# Minibinder variants against stage VI sporulation protein F

The binder covers a largely helical surface of stage VI sporulation protein F from Eubacteriales, rich in leucine, isoleucine, valine and methionine and dotted with charged side chains.

Target sequence: MDKNFEKMAQELLNSPAASKLSGKKSELEKLMRSPEGKTIQNMLSGQEQHIMQAVSRGDMDVIKSTVSKILQTQEGAKLAEQIMKMMQK

Starting minibinder, 89 residues in three helices: DIEEFVDEFFEIFLPYLQKKYRKFEKEKKKKKGKGKEVEKEFRREILEDLFFFILMLLIAIKLIKSGNREEAVELAKLFLAFMMEKSKN

Co-folded model of the target and the binder:
Amino acid sequence: MDKNFEKMAQELLNSPAASKLSGKKSELEKLMRSPEGKTIQNMLSGQEQHIMQAVSRGDMDVIKSTVSKILQTQEGAKLAEQIMKMMQK
Amino acid sequence: DIEEFVDEFFEIFLPYLQKKYRKFEKEKKKKKGKGKEVEKEFRREILEDLFFFILMLLIAIKLIKSGNREEAVELAKLFLAFMMEKSKN
Repeated sequence: MDKNFEKMAQELLNSPAASKLSGKKSELEKLMRSPEGKTIQNMLSGQEQHIMQAVSRGDMDVIKSTVSKILQTQEGAKLAEQIMKMMQK
Repeated sequence: DIEEFVDEFFEIFLPYLQKKYRKFEKEKKKKKGKGKEVEKEFRREILEDLFFFILMLLIAIKLIKSGNREEAVELAKLFLAFMMEKSKN
């Protein structure tokens, strides 16, 4: 199973789509440091203990709930729009 | 369906996090006396992985809403491949 994922990952990294994404790496890093990106990172840090406990127990509902809440924020929506603008160009 | 799309990729992402947790447990056990440093690095890696997973979901959801589901699936696979390759070892 892991060997199949590694082979698939290598093939995808050599694809034209990977080249396009690699060329936007600097812009993605700028989005990580944006106010919206930092707010999302702070939300994750504020839930750090719950996240680590969920990972250790295999309690995936906690992780899904945390991610879903962040996806519904205004900061998430703004970041998604910034990413879409970057991808359309 | 967006929720079904998200669930499909959680099924890939969550075992990946659990694999990192098991690797962390082995490393913590081997480096007695430096367990706090190993744990701090692991916590940082998990939060970073979650942040990138959220970015990938934000992009994919926007593509699905634009009617570009196939592109969203390919992008999500590419993001997961990059993330797994970055963390390999």

Binder helix 1 lies over target Val55, Met60 and Ile63. Helix 2 runs from target Met52 past Leu44 to Met84, and helix 3 meets the region around target Leu12. All structures and binding outcomes here are computed predictions, not measurements. Residues belong to the binder unless marked as the target's.

## The middle of helix 2 and the helix 1 patch

Variant 1 carries p.Leu55Tyr, p.Lys77Ser and p.Lys88Arg. With these in place, the binder is predicted to bind far worse than the start. No reliable pose emerges. Leu55 originally touches target Leu79, where a bulky, polar-tipped tyrosine may fit poorly, although the other mutations cannot be excluded. The start is retained.

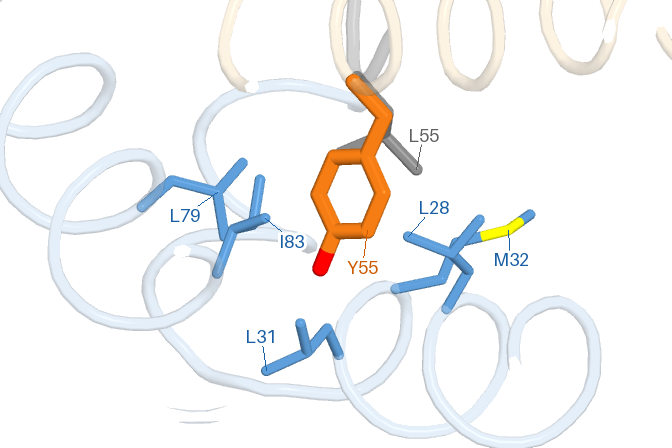
The p.Leu55Tyr site, with the old side chain gray, the new one orange, and target Leu28, Met32, Leu79 and Ile83 blue. Only one of the repeated predictions is pictured each time, with dashes for its possible hydrogen bonds; the text follows the consensus of the predictions, so the two can differ.

Variant 2 combines p.Leu14Phe and p.Phe42Tyr. Its modelled interface is likely better than that of the start. Phe14 keeps leucine's contacts with target Met60 and Ile63 and adds target Val55, Gly58 and Asp59, while Tyr42 loosens against target Met52. The wider nonpolar coverage at position 14 is the likelier cause. Both mutations are carried forward.

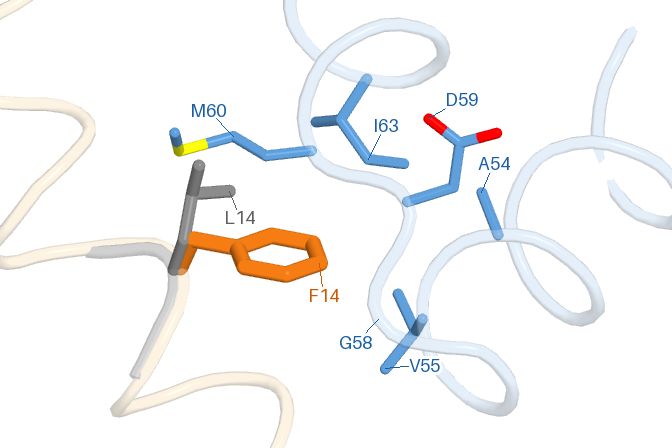
The p.Leu14Phe site beside target Val55, Gly58, Asp59, Met60 and Ile63.

In the event of p.Phe14Tyr, p.Leu17Ala and p.Gln18Ile (variant 3), predicted affinity will probably fall far below that of the best design so far. The binder cannot be placed with confidence. The new hydroxyl may be costly to bury, and alanine may fall short of target Val55, which Leu17 covers. None is kept.

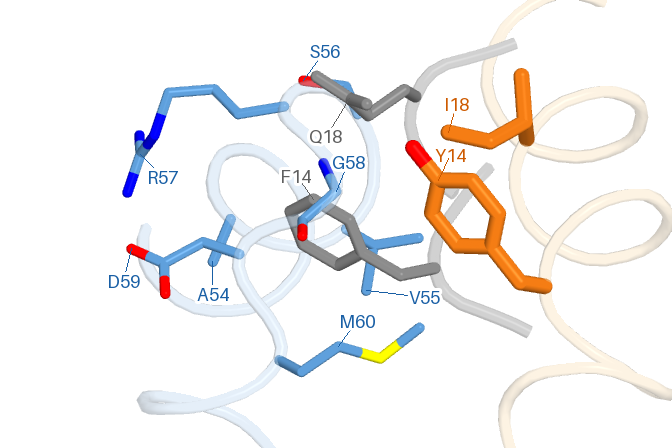
Mutations p.Phe14Tyr and p.Gln18Ile along target Ala54 to Met60.

## Along helix 2 and across to its neighbours

Variant 4, p.Leu58Lys with p.Lys77Met and p.Ala81Glu, versus the best design so far: much weaker in prediction, and discarded. Lys58 stays against target Leu71, Gly76 and Ala80 and hydrogen-bonds to the backbone of that leucine, which may not repay placing a charge in a nonpolar site. Glu81 also loses alanine's contact with target Leu13.

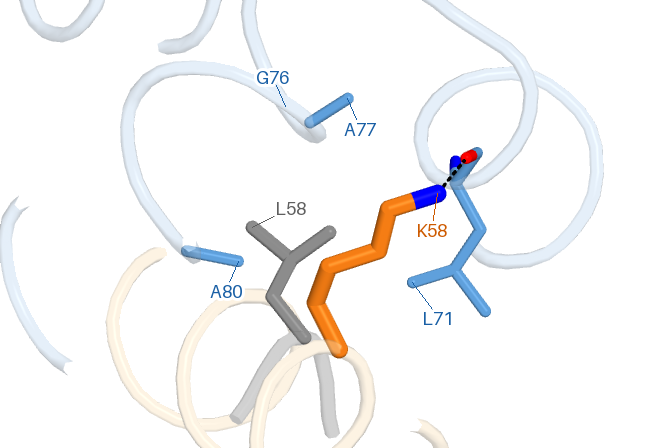
The p.Leu58Lys site among target Leu71, Gly76, Ala77 and Ala80.

Relative to the best design so far, variant 5, p.Glu39Lys with p.Leu47Val, is expected to bind worse. The shorter Val47 keeps target Leu44 but trades target Glu48 and Met52 for Gln41. Lys39 reverses a charge and only grazes target Met52. Either could be responsible, and the pair is set aside.

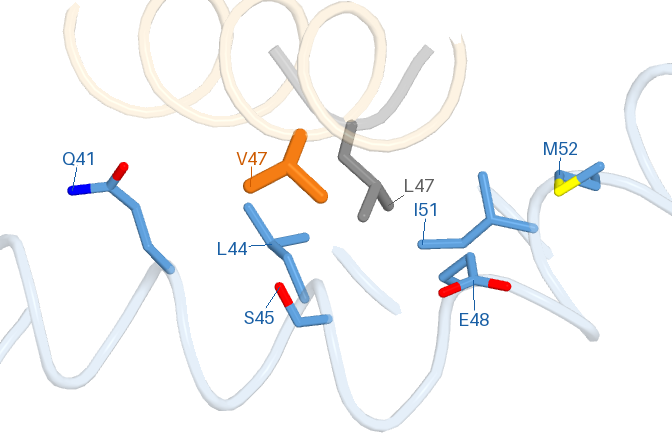
The p.Leu47Val site near target Gln41, Leu44, Glu48 and Met52.

With p.Arg43Leu and p.Leu50Val in place, variant 6 is predicted to bind worse and is dropped. Leu43 still lies against target Glu48 and Met52 but cannot form arginine's salt bridge. Val50 keeps target Leu44 and loses target Ile51. Thinner packing at position 50 is a plausible cost, though it is not isolated.

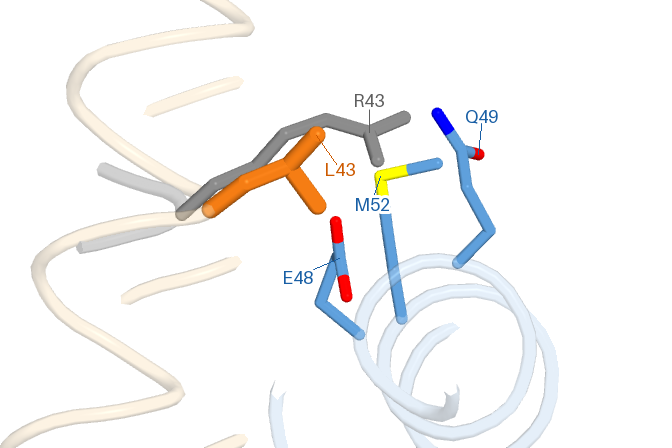
The p.Arg43Leu site facing target Glu48, Gln49 and Met52.

Variant 7 brings p.Phe10Gln, p.Ile54Phe and p.Ala81Ile. Its computed interface is likely far worse than that of the best design so far. Gln10 gives up target Ile63, Lys64 and Val67, the binder shifts, and Asp7 loses its salt bridge to target Lys64. Phe54 reaches more of the target than isoleucine does, perhaps crowding the site. Nothing carries forward.

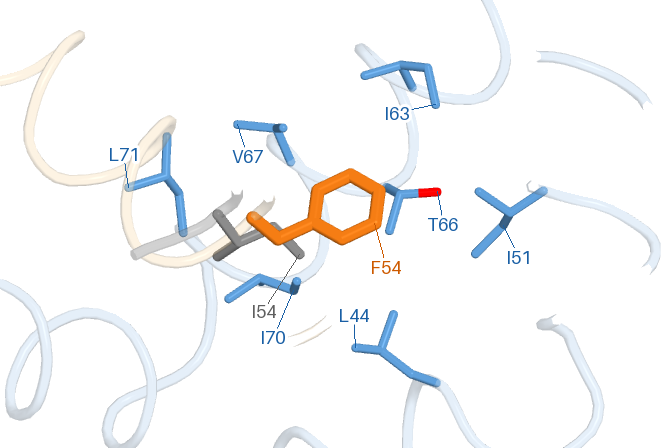
The p.Ile54Phe site among target Leu44, Ile51, Ile63, Val67 and Ile70.

Given p.Arg43Lys, p.Leu47Phe and p.Ala81Met (variant 8), predicted affinity will probably decrease. Lys43 preserves the salt bridge to target Glu48, and Phe47 exchanges target Met52 for Ser45 and Ile51. Met81 moves onto target Leu12, while positions 81, 82 and 85 all lose target Leu13, suggesting that added bulk disturbs helix 3. The variant is dropped.

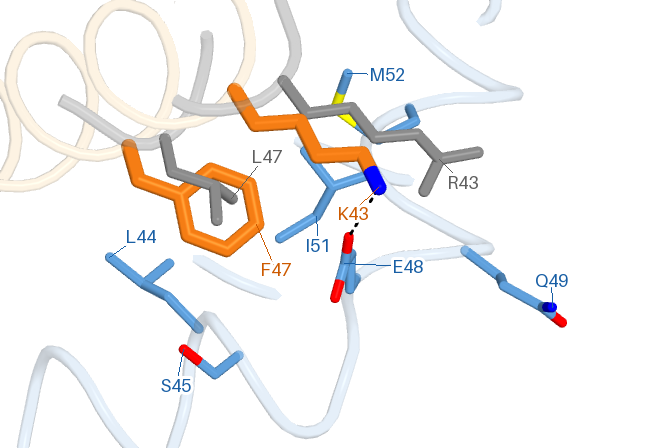
Mutations p.Leu47Phe and p.Arg43Lys beside target Leu44, Glu48, Ile51 and Met52.

Variant 9, p.Leu50Phe with p.Ile59Val and p.Glu85Asp, versus the best design so far: about equivalent in prediction, and not adopted. Phe50 extends to target Val55, Ile63 and Val67, but Phe14 loses target Val55 and Gly58, so the rings may compete for one surface. Val59 and Asp85 keep their predecessors' contacts.

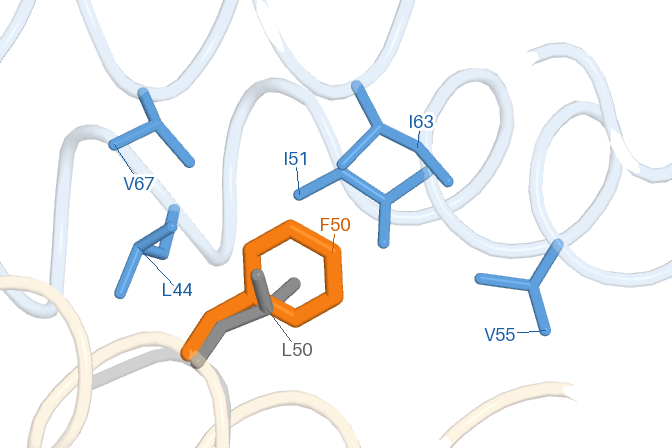
The p.Leu50Phe site with target Leu44, Ile51, Val55, Ile63 and Val67.

Relative to the best design so far, variant 10, p.Ile46Leu with p.Glu48Gln, is expected to bind about the same. Leu46 adds target Ile51 to its contact with target Met52, while Leu47 loses that methionine. Binder Gln48 merely brushes target Met32. The changes seem to balance, and neither is kept.

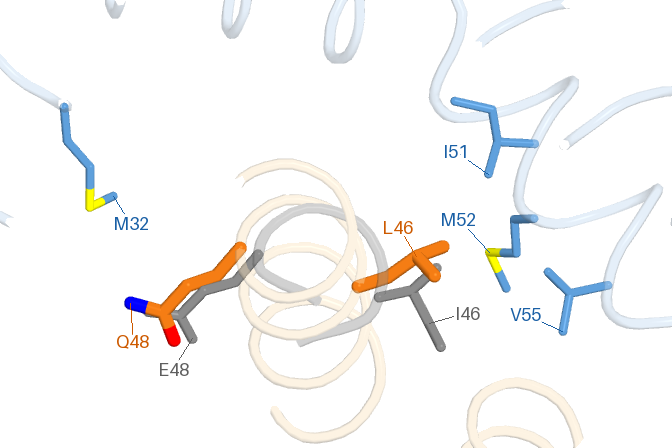
Mutations p.Ile46Leu and p.Glu48Gln with target Met32, Ile51 and Met52.

With p.Ile46Leu and p.Lys62Thr in place, variant 11 is predicted to bind about as well as the best design so far, which stands. Leu46 again adds target Ile51. Thr62 keeps target Met84 and swaps target Ala80 and Glu81 for Met87, apparently moving the packing without a net gain in this pairing.

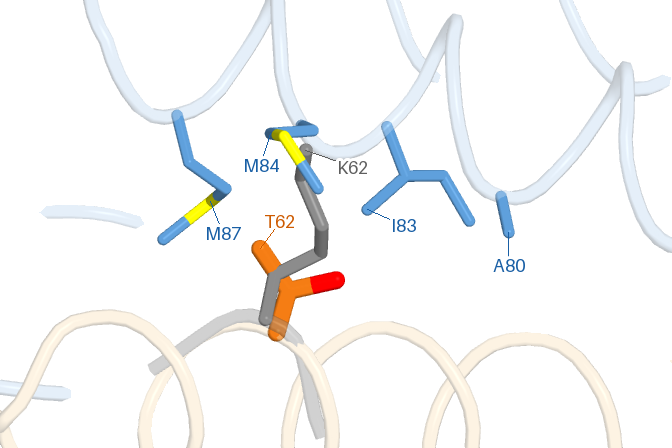
The p.Lys62Thr site near target Ala80, Met84 and Met87, with the old binder laid onto the new pose.

## The surface around target Ile40 and Leu44

Variant 12 carries p.Arg43Ile, p.Phe51His and p.Phe82Met. Its modelled interface is likely worse than that of the best design so far. His51 hydrogen-bonds to the backbone of target Gly37 and trades target Gln41 for Leu44, but its polar ring may suit target Met32 and Ile40 less well. Ile43 lacks the salt bridge, and position 82 switches from target Leu13 to Leu21. All are discarded.

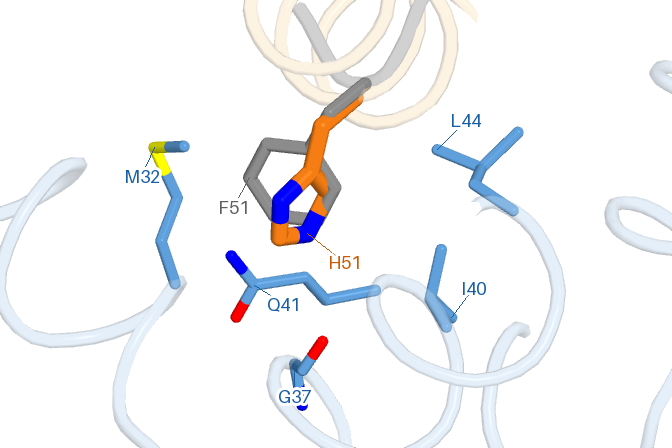
The p.Phe51His site among target Met32, Gly37, Ile40, Gln41 and Leu44.

In the event of p.Ile54Phe, p.Leu78His and p.Phe82Tyr (variant 13), predicted affinity will probably drop steeply. There is no dependable pose to inspect. Ile54 normally fits against target Leu44, Val67 and Ile70, and Leu78 against target Leu12, Ala17, Ala18 and Leu21. Bulk at the former site and polarity at the latter are possible causes. None is retained.

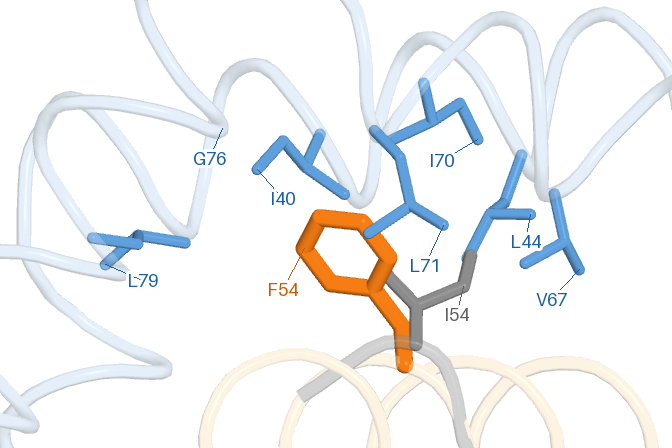
The p.Ile54Phe site with target Ile40, Leu44, Val67, Ile70 and Leu71.

Variant 14, p.Tyr21Thr with p.Phe51Thr, versus the best design so far: far weaker in prediction, and dropped. Thr51 no longer reaches target Gly37 or Ile40, and Thr21 only skims target Ser56, where tyrosine rests. Arg43 also loses its salt bridge. Removing both rings probably leaves too much surface uncovered.

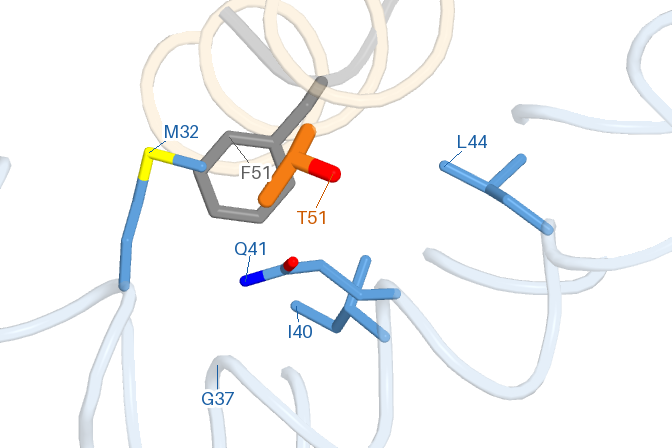
The p.Phe51Thr site facing target Met32, Gly37, Ile40 and Gln41.

## Helix 2 from target Glu48 to Met87

Relative to the best design so far, variant 15, with p.Arg43Leu, p.Leu55Ile and p.Lys62Thr, is expected to bind better. Leu43 forgoes the salt bridge, Ile55 keeps target Leu79 and Ile83, and Thr62 meets target Met84 and Met87. The binder repositions, with Tyr21 gaining target Met52 and Val55 and Glu39 hydrogen-bonding to target Gln49. This new seating may explain the gain, which no single mutation can claim. All three carry forward.

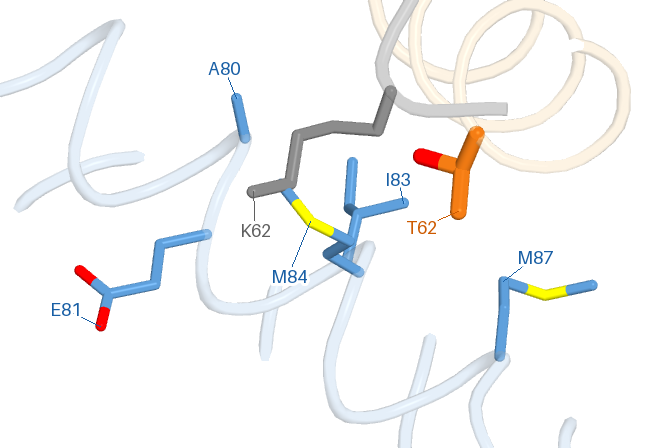
The p.Lys62Thr site beside target Ala80, Glu81, Met84 and Met87.

With p.Lys20Gln, p.Leu47Val and p.Ile64Val in place, variant 16 is predicted to bind better and becomes the best design so far. Val47 retains target Leu44 and releases target Ser45 and Glu48, while Ile46 gains target Ile51. Positions 20 and 64 make no lasting target contact. The contacts do not clearly explain the gain, and the contrast with variant 5 suggests that the accompanying mutations matter.

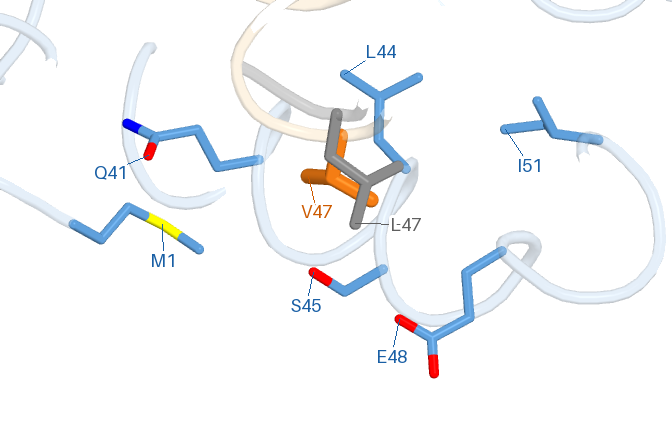
The p.Leu47Val site with target Leu44, Ser45, Glu48 and Ile51.

Variant 17 combines p.Val47Tyr, p.Phe51Leu and p.Glu71Trp. Its computed interface is likely far worse than that of the best design so far. Its placement is uncertain. Tyrosine may crowd target Leu44, leucine may underfill the Phe51 site, and tryptophan cannot reproduce the Glu71 salt bridge to target Lys20. None is kept.

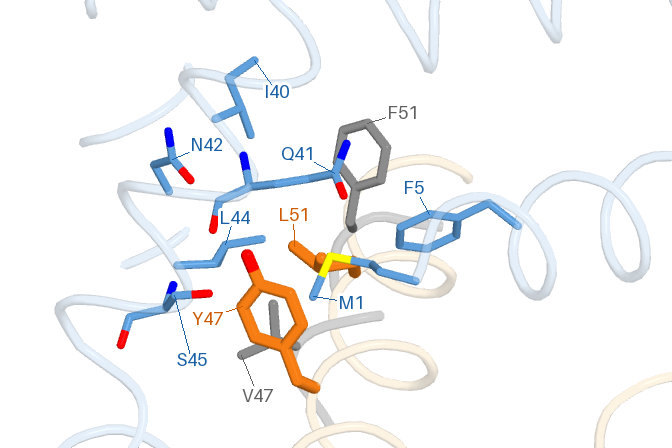
Mutations p.Phe51Leu and p.Val47Tyr near target Phe5, Ile40, Gln41 and Leu44, with the variant laid onto the earlier design's pose.

## The binder's loop and the rim at target Met60

Given p.Lys31Asn and p.Gly35Ala (variant 18), predicted affinity will probably stay put. Neither position 31 in the loop nor position 35 in helix 2 steadily engages the target, before or after, which fits the outcome. Phe52 loses target Ala9 at no evident cost. The mutations are not adopted.

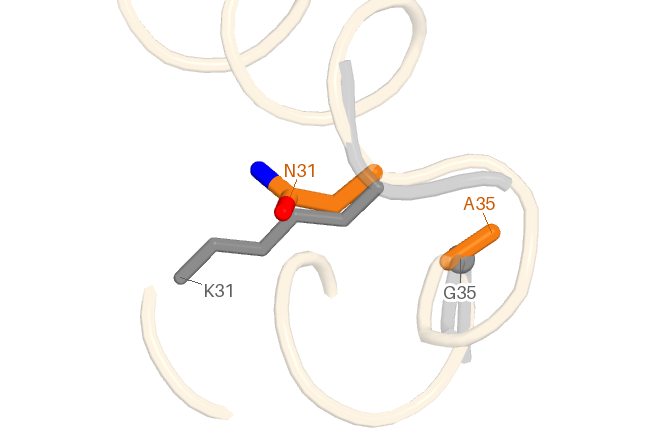
Mutations p.Lys31Asn and p.Gly35Ala, with no target residue near enough to draw.

Variant 19, p.Glu11Ser with p.Gly35Ala, versus the best design so far: roughly equivalent in prediction, and not kept. The short Ser11 hardly reaches target Met60, which glutamate lies against, suggesting that this contact contributes little. Ala35 remains off the interface.

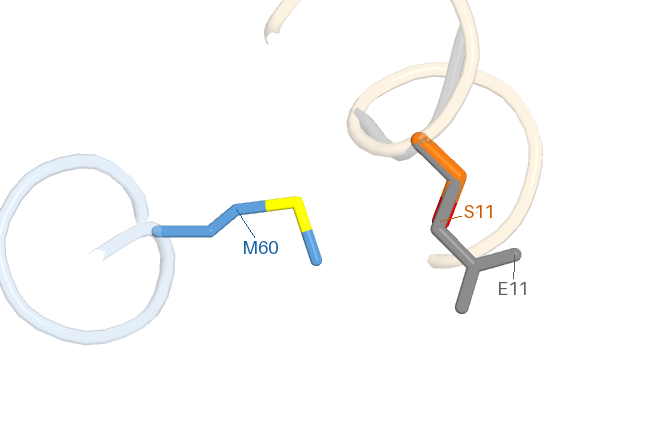
The p.Glu11Ser site next to target Met60.

## The whole interface

Variant 16 is the overall best, with a confidently modelled interface and far better predicted binding than the start. It carries p.Leu14Phe, p.Lys20Gln, p.Phe42Tyr, p.Arg43Leu, p.Leu47Val, p.Leu55Ile, p.Lys62Thr and p.Ile64Val.

Final sequence: DIEEFVDEFFEIFFPYLQKQYRKFEKEKKKKKGKGKEVEKEYLREIVEDLFFFIIMLLIAITLVKSGNREEAVELAKLFLAFMMEKSKN

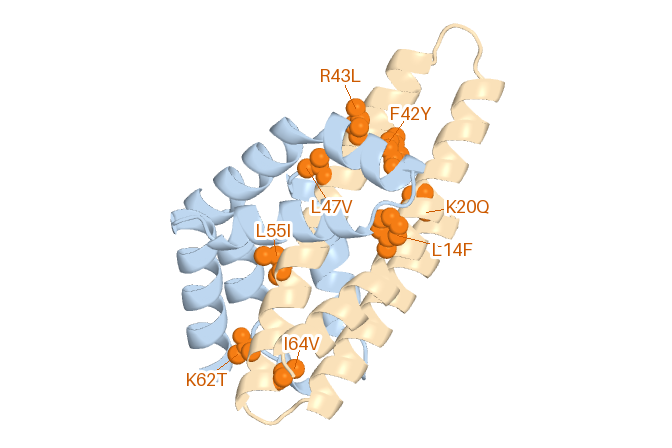
The final complex, with the target pale blue, the binder pale orange and side chains that differ from the start as orange spheres.

The predictions favor a broad nonpolar face with carefully sized side chains, although each preference is inferred from grouped mutations. On helix 1, they favor Phe10 against target Ile63 and Val67, Phe14 between target Val55 and Met60, and Tyr21 near target Met52 and Ser56. On helix 2, they favor Phe51 over target Met32 and Ile40, with aliphatic residues at 50, 54, 55 and 58 covering target Leu44, Val67, Leu71 and Leu79. Leu43, Val47 and Thr62 do well in particular combinations, and Leu78 gives helix 3 nonpolar contact around target Leu12.

Salt bridges from Asp7 to target Lys64 and from Glu71 to target Lys20 accompany this packing, while the one to target Glu48 appears dispensable. The predictions disfavor variants that put polar or charged groups at 10, 14, 51, 58 or 78, aromatic rings at 47, 54 or 55, or larger residues in place of Ala81.